The starting design was a nanobody set against a NIPSNAP family containing protein from Actinomycetes.

Target: MLYEVREYMVIPGRLSTVIELFNEVTLGLFAKHEMDLVHIGRTWIGQESLNELVYTMRFNDLAEMESKWTAFLQDPEWIAAITAKEADGPLYQSIRRRLLDPGPFDVKAG

Starting nanobody: QVQLVESGGGLVRPGGSLRLSCAASGSLSDLLFVGWYRQAPGKQRELVARITSNGGTYYADSVKGRFTISRDNAKNAVYLQMNSLKPEDTAVYYCNARGPDGDGAGYWGQGTQVTVSS

Co-folded model of the target and the binder:
Amino acid sequence: MLYEVREYMVIPGRLSTVIELFNEVTLGLFAKHEMDLVHIGRTWIGQESLNELVYTMRFNDLAEMESKWTAFLQDPEWIAAITAKEADGPLYQSIRRRLLDPGPFDVKAG
Amino acid sequence: QVQLVESGGGLVRPGGSLRLSCAASGSLSDLLFVGWYRQAPGKQRELVARITSNGGTYYADSVKGRFTISRDNAKNAVYLQMNSLKPEDTAVYYCNARGPDGDGAGYWGQGTQVTVSS
């Protein structure tokens, strides 16, 4: 099991368009491709406040992660949506990724 | 890392044609999509055309029917054939590509000037 954290730093003025893309298309495609979204949020307080979104995906292993991302990124519905949203310019300045293995941490449910 | 180098820009009369080329330093088949943006003075950069790794294409309404995007994997290049050029097509044209992870900042060329004028 591993977790992938993605941090999308958005071009100023484009965050609402990115949120639309996720709500209208991306989240549904995560479900379609059986991609396990752990959490998603907009950075509220911090250096990239209100200009960044962050989410975490869970995968069984690296092979599953590669296979599911490949299928997602080649999905015509996603390609059409991102292309339409980028008609007036690109959306992202940068995207950072971290892969976290399940650590030795004993996090107990509440 | 992928480098993109554009060529083929220049000065042309209205009604003329130009062919832009975008050569990549890495394999084009590894890129999610490749396309062209343009930016006229004082205007926002706009997506003109995009081609995916499986050959799907997108065109802005303003160029549809006049411009054709294509790729040649053997030459590792993407082309924009621009026919029936109008003064409104005057802009700097940028090649842009999205990497295999789909979500990065992408790769940009330096741009090539296209000027349509009498």
């Amino acid at each position: 099991m591993l977790y992938e954290v993605r941090e999308y730093m958005v071009i100023p003025g484009r965050l609402s368009t990115v949120i639309e893309l996720f709500n209208e298309v991306t989240l549904g495609l995560f479900a379609k491709h059986e991609m396990d979204l752990v959490h998603i949020g907009r950075t509220w307080i911090g250096q990239e406040s209100l200009n960044e979104l962050v989410y975490t995906m869970r995968f069984n292993d690296l092979a599953e992660m590669e296979s599911k991302w490949t299928a997602f990124l080649q999905d015509p519905e996603w390609i059409a949506a991102i292309t339409a949203k980028e008609a007036d310019g690109p959306l992202y300045q940068s995207i950072r990724r971290r892969l976290l293995d399940p650590g030795p941490f004993d996090v107990k449910a509440g | 890392q992928v480098q993109l180098v554009e060529s083929g820009g220049g000065l042309v009369r209205p009604g003329g044609s130009l062919r832009l080329s975008c050569a990549a330093s890495g394999s084009l088949s590894d890129l999610l999509f490749v396309g062209w943006y343009r930016q006229a003075p004082g205007k926002q950069r706009e997506l003109v055309a995009r081609i995916t790794s499986n050959g799907g294409t997108y065109y802005a309404d303003s160029v549809k029917g006049r411009f054709t995007i294509s790729r040649d994997n053997a030459k590792n290049a993407v082309y924009l054939q621009m026919n029936s050029l109008k003064p409104e097509d005057t802009a700097v044209y940028y090649c842009n590509a999205r990497g295999p992870d789909g979500d990065g900042a992408g790769y940009w060329g330096q741009g090539t000037q296209v000027t349509v004028s009498s």

Residues are numbered sequentially along each chain, not by an antibody scheme. All structures and effects were computed, by comparing predicted complexes, and none was measured.

The nanobody lay along a helical stretch of the target and the loop after it. Its CDR1 residue Leu32 touched target Leu73 and Trp78, while Thr52 and Tyr58 in CDR2 met target Ile79 and Thr83, respectively. Binder Arg50 hydrogen-bonded to Thr83 and, like Arg98 in CDR3, formed a salt bridge with target Glu86. Framework residues Tyr37, Leu47 and Trp108 covered the target from Glu86 to Pro90.

## Position 50

Changing binder Arg50 to Pro gave a far poorer predicted binder, with no reliable placement on the target. Proline cannot reproduce arginine's bonds to target Thr83 and Glu86, and may also have distorted the nanobody's strand.

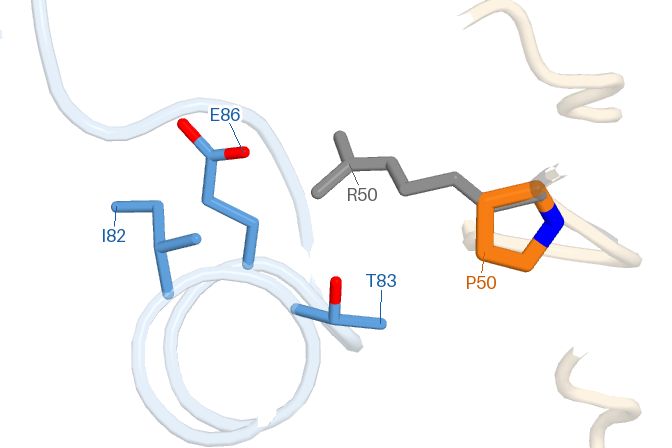
Arg50 to Pro, overlaid on the earlier pose near target Thr83 and Glu86, with the old side chain gray, the new one orange and target residues blue. Each close-up shows one of several predicted models, with close polar atoms joined by dashes; the description keeps to bonds found in a majority of the models.

## Positions 33 and 98

Together, Phe33 to Leu and Arg98 to Tyr were predicted to be helpful. The pose shifted, and Leu33 settled against target Trp78, which phenylalanine had only grazed. Tyr98 exchanged the salt bridge for a hydrogen bond to target Glu86 and laid its ring against Trp78, Ile82 and Tyr92. An aromatic ring with a polar tip plausibly suits this mixed surface, though neither substitution was tested alone. Both were carried forward.

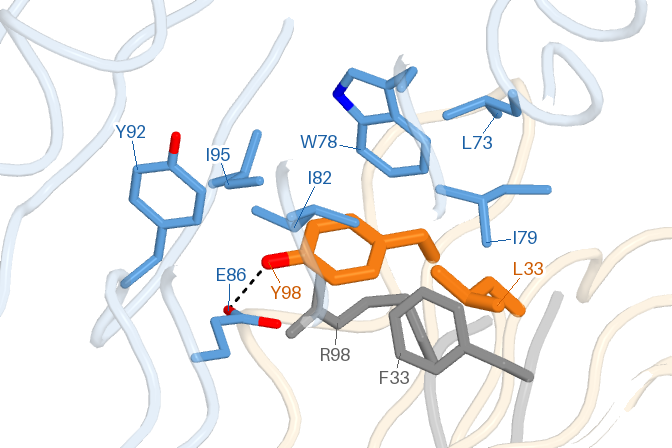
Arg98 to Tyr and Phe33 to Leu among target Trp78, Ile82, Glu86 and Tyr92.

## Positions 98 and 106

With Tyr98 to His and Gly106 to Trp, predicted affinity was much lower than for the best design so far. Trp106 reached target Glu86 and Tyr92, but His98 held no stable contact. The tryptophan apparently could not compensate for the missing tyrosine.

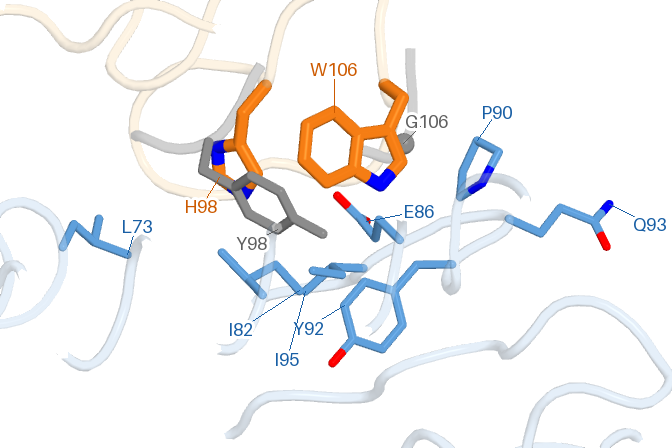
Tyr98 to His and Gly106 to Trp near target Ile82, Glu86 and Tyr92.

## Positions 52 and 103

Thr52 to Trp with Asp103 to Asn was predicted to be harmless but brought no gain, and was not kept. Trp52 touched target Ile79, as threonine had. Asn103 hydrogen-bonded to the backbone of target Ile95, while binder Trp108 lost its bond to the Tyr92 backbone, perhaps cancelling the benefit.

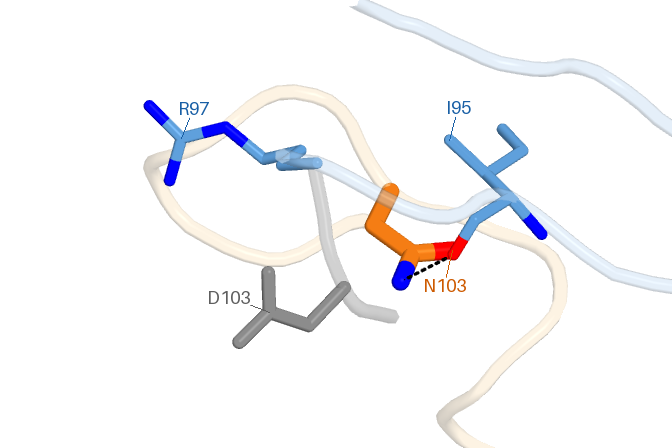
Asp103 to Asn beside target Ile95 and Arg97.

## Position 103

Asp103 to Pro weakened the modelled interaction. Aspartate had only brushed target Arg97, whereas proline lay against Trp69, Phe72, Leu73 and Trp78, with backbone hydrogen bonds to Arg6 and Tyr8. However, binder Tyr98 lost its packing against target Ile82, Glu86 and Tyr92, so the rearrangement probably cost more than it gained.

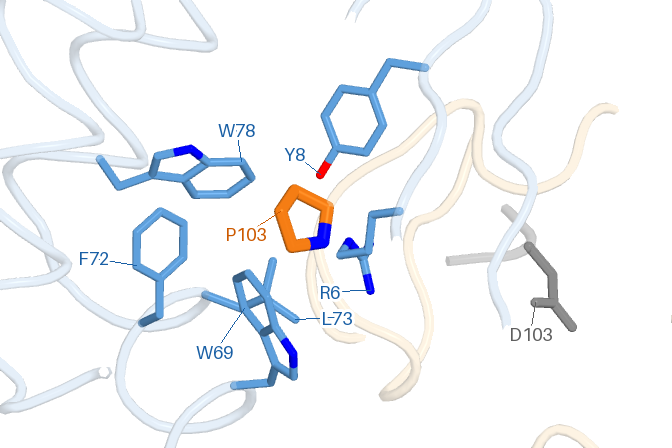
Asp103 to Pro near target Trp69, Phe72, Leu73 and Trp78, with the old binder overlaid on the new pose.

## Positions 33 and 58

Leu33 to Phe combined with Tyr58 to Arg was predicted to be very harmful. The old side chains had rested on target Trp78 and Thr83, respectively. The variant had no dependable pose, so contacts could not show which substitution was responsible.

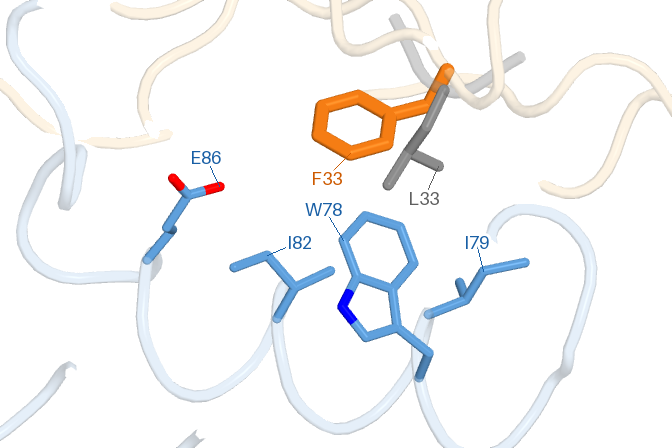
Leu33 to Phe, overlaid on the earlier pose near target Trp78, Ile79 and Ile82.

## Position 106

Gly106 to Tyr was predicted to boost binding. Glycine, lacking a side chain, had scarcely reached the target's nearby strand. Tyrosine lay along target Tyr92, Ser94 and Ile95 and hydrogen-bonded to the Tyr92 backbone, a bond binder Trp108 gave up. The ring likely filled unused space, and this variant became the best design so far.

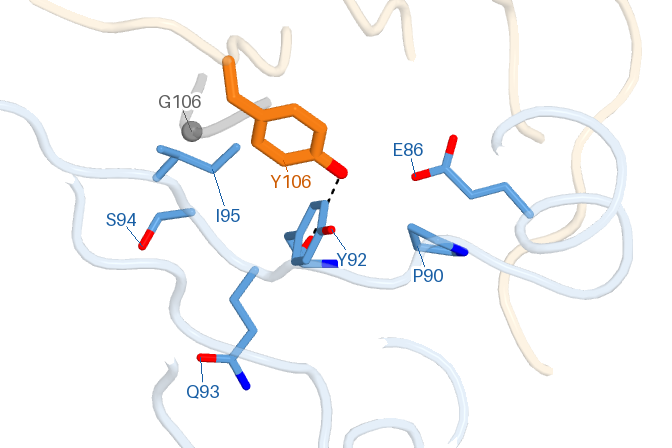
Gly106 to Tyr along target Tyr92, Ser94 and Ile95, with the old binder overlaid on the new pose.

## Positions 98 and 99

The modelled interaction became much weaker with Tyr98 to Lys and Gly99 to Phe. Lysine only skimmed the target residues that tyrosine had engaged, including Glu86 despite its opposite charge, and Phe99 found no lasting partner. Positive charge seemed a poor replacement for the ring, though losing the flexible glycine may also have mattered.

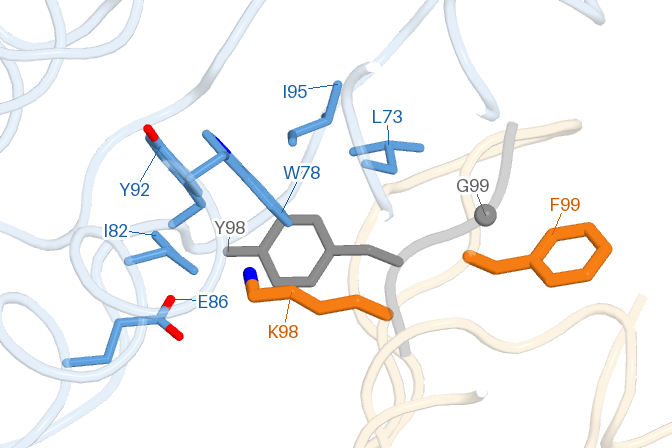
Tyr98 to Lys and Gly99 to Phe near target Leu73, Trp78 and Glu86.

## Positions 50 and 101

Arg50 to Ser with Asp101 to Glu made a much poorer predicted binder. Serine was too short to keep arginine's bonds to target Thr83 and Glu86, the likelier cause. Glu101, like the aspartate before it, left a negative charge near target Glu66.

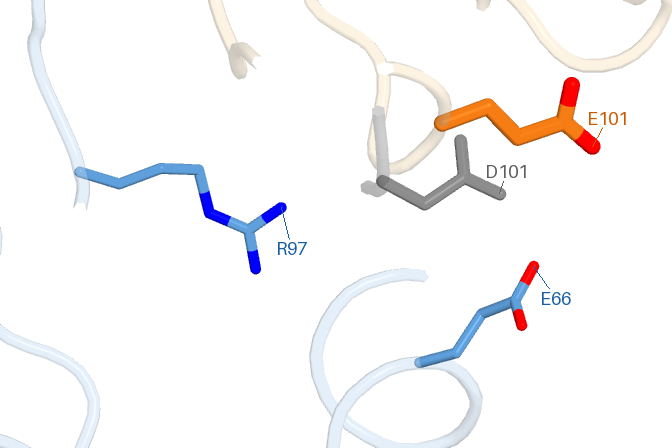
Asp101 to Glu near target Glu66 and Arg97.

## Positions 98 and 99 again

Pairing Tyr98 to Asn with Gly99 to Phe was predicted to diminish binding greatly. Asn98 touched target Leu73 instead of tyrosine's partners, and Phe99, like glycine, hardly met Leu73. This again suggested a need for tyrosine at 98, although it had never been replaced alone.

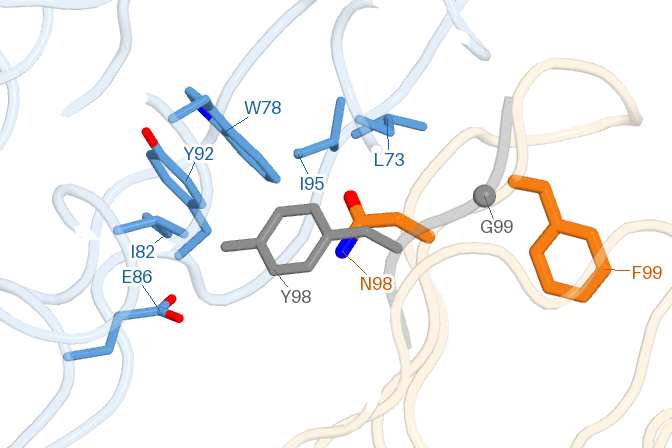
Tyr98 to Asn and Gly99 to Phe near target Leu73, Trp78 and Tyr92.

## Positions 50 and 58

Predicted affinity fell steeply for Arg50 to Ser plus Tyr58 to Gly, and the nanobody's placement became uncertain. Both original side chains had contacted target Thr83, and arginine had also paired with Glu86. Shortening both presumably removed much of CDR2's grip.

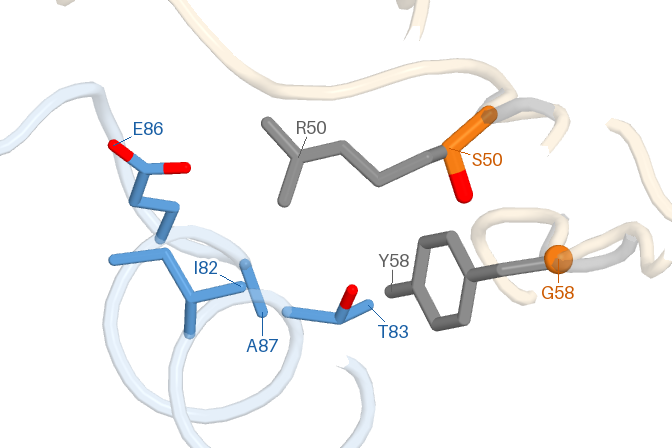
Arg50 to Ser and Tyr58 to Gly, overlaid on the earlier pose near target Thr83 and Glu86.

## Positions 32 and 104

Leu32 to Phe with Gly104 to Ser strengthened the modelled interaction. Phe32 kept leucine's contacts with target Thr70 and Leu73 and extended to Gln74. Ser104 made little contact, but neighbouring Asp103 gained a backbone-to-backbone hydrogen bond with target Arg97. Broader helix coverage, a better seated CDR3, or both could explain the gain. Both substitutions were kept.

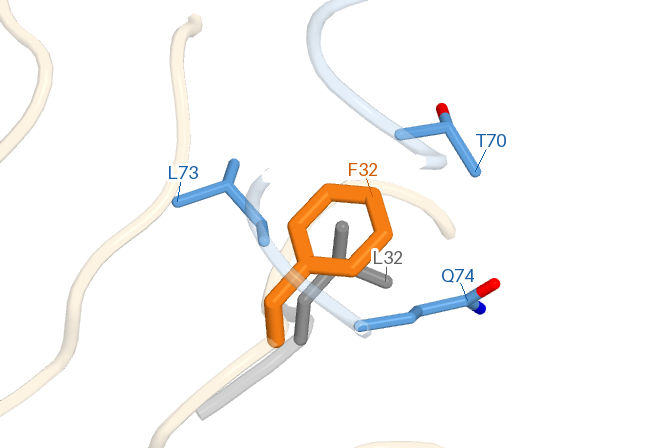
Leu32 to Phe against target Thr70, Leu73 and Gln74.

## Position 102

Gly102 to Pro was predicted to be harmful. Glycine's backbone had hydrogen-bonded to target Arg97; proline lost that bond, and binder Pro100 also left Arg97. Proline's rigid backbone, which lacks an amide hydrogen, probably suited this loop position poorly.

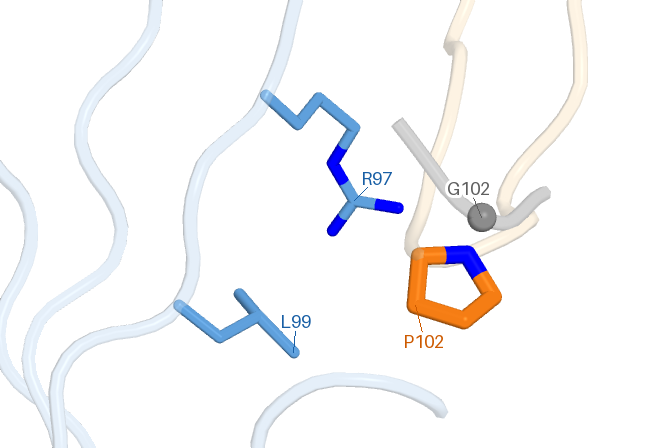
Gly102 to Pro beside target Arg97 and Leu99.

## Positions 52 and 104

A far poorer predicted binder resulted from Thr52 to Leu and Ser104 to Leu. Leu52 still met target Ile79, and Leu104 remained marginal to the target's strand, so their own contacts did not explain the drop. Losses appeared elsewhere, including the hydrogen bond from binder Ser53 to target Gln74.

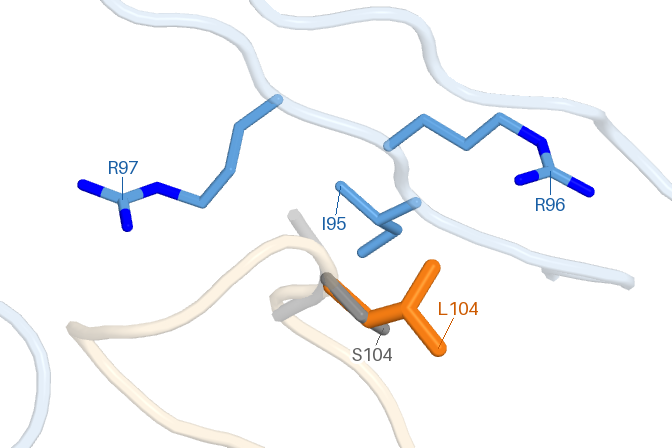
Ser104 to Leu near target Ile95, Arg96 and Arg97.

## Position 103 revisited

Asp103 to Leu lowered predicted affinity. The backbone bond to target Arg97 survived, but binder Tyr98 lost packing against target Glu86 and Ile95. As with proline, a nonpolar residue here seemed to unsettle the rest of CDR3.

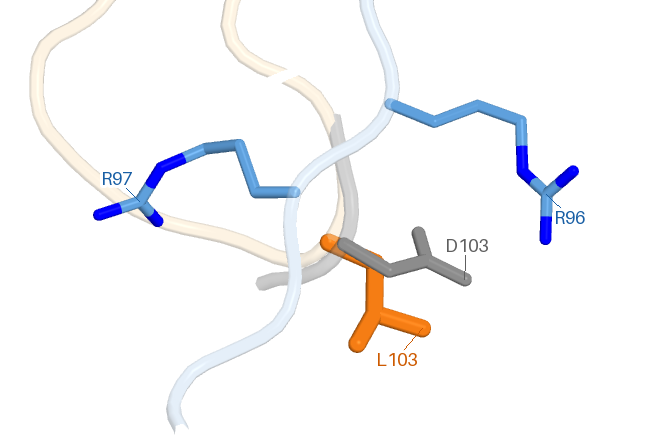
Asp103 to Leu beside target Arg96 and Arg97.

## Positions 33 and 100

Leu33 to Phe with Pro100 to Thr was predicted to diminish binding. Phe33 added target Ile82 to leucine's partners, Trp78 and Ile79, but binder Phe32 lost Gln74. Thr100 touched target Trp69 and replaced proline's packing against Arg97 with a backbone hydrogen bond. Crowding in CDR1 or a looser CDR3 might have been responsible.

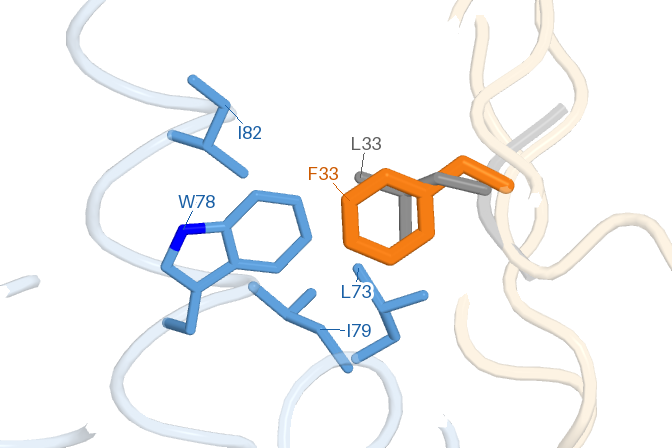
Leu33 to Phe near target Trp78, Ile79 and Ile82.

## Position 32

Phe32 to Tyr left predicted affinity about the same. The ring kept its contacts with target Thr70, Leu73 and Gln74 and added a hydrogen bond to Thr70, which may merely have replaced bonds to water. Phenylalanine was retained.

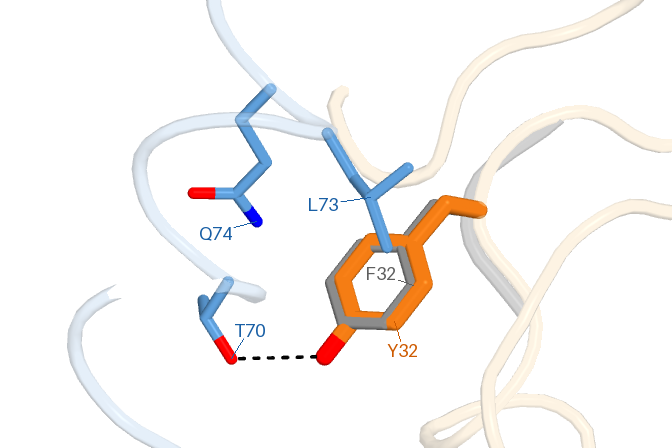
Phe32 to Tyr against target Thr70, Leu73 and Gln74.

## Position 32 again

With Phe32 to Val, the modelled interaction got weaker. Valine touched target Leu73 and Gln74 but no longer reached Thr70, and binder Pro100 and Asp103 lost their contacts with target Arg97. Spanning this patch of helix apparently took a larger side chain.

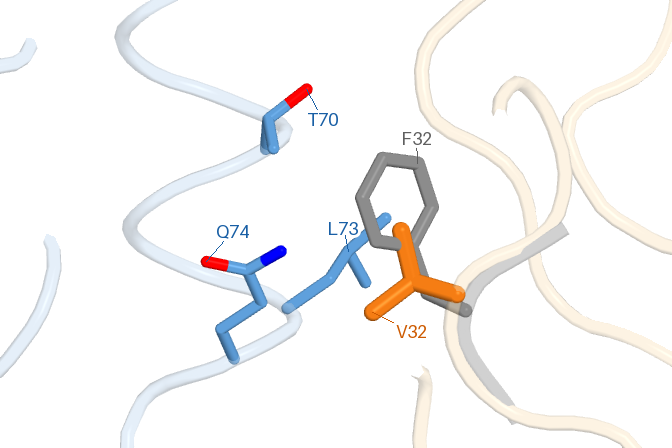
Phe32 to Val near target Thr70, Leu73 and Gln74.

## What the target wants

The best design overall carried Leu32 to Phe, Phe33 to Leu, Arg98 to Tyr, Gly104 to Ser and Gly106 to Tyr. It was a far better predicted binder than the start, with a confidently modelled interface.

Final nanobody: QVQLVESGGGLVRPGGSLRLSCAASGSLSDLFLVGWYRQAPGKQRELVARITSNGGTYYADSVKGRFTISRDNAKNAVYLQMNSLKPEDTAVYYCNAYGPDGDSAYYWGQGTQVTVSS

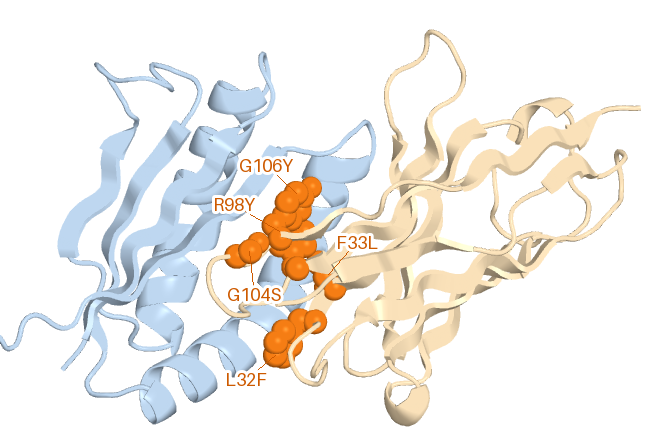
The whole final complex, with the target pale blue, the binder pale orange and side chains that differ from the start as orange spheres.

The predictions favored aromatic side chains at three binder positions: Phe or Tyr at 32 across target Thr70, Leu73 and Gln74; Tyr98 among target Trp78, Ile82, Glu86 and Tyr92; and Tyr106 along target Tyr92 to Ile95. They also favored keeping Arg50, whose length and charge served target Thr83 and Glu86, along with Tyr58 against Thr83 and Leu33 against Trp78 and Ile79. The evidence for 33, 58 and 98 came only from paired substitutions.

At the tip of CDR3, the predictions favored Gly102 and a small polar residue at 103, with the backbone hydrogen-bonding to the target's strand. They disfavored proline at 50, 102 or 103, leucine at 103, valine at 32, and every variant that replaced Arg50 or Tyr98. New contacts tended not to pay when they came at the expense of Tyr98's hold on the target.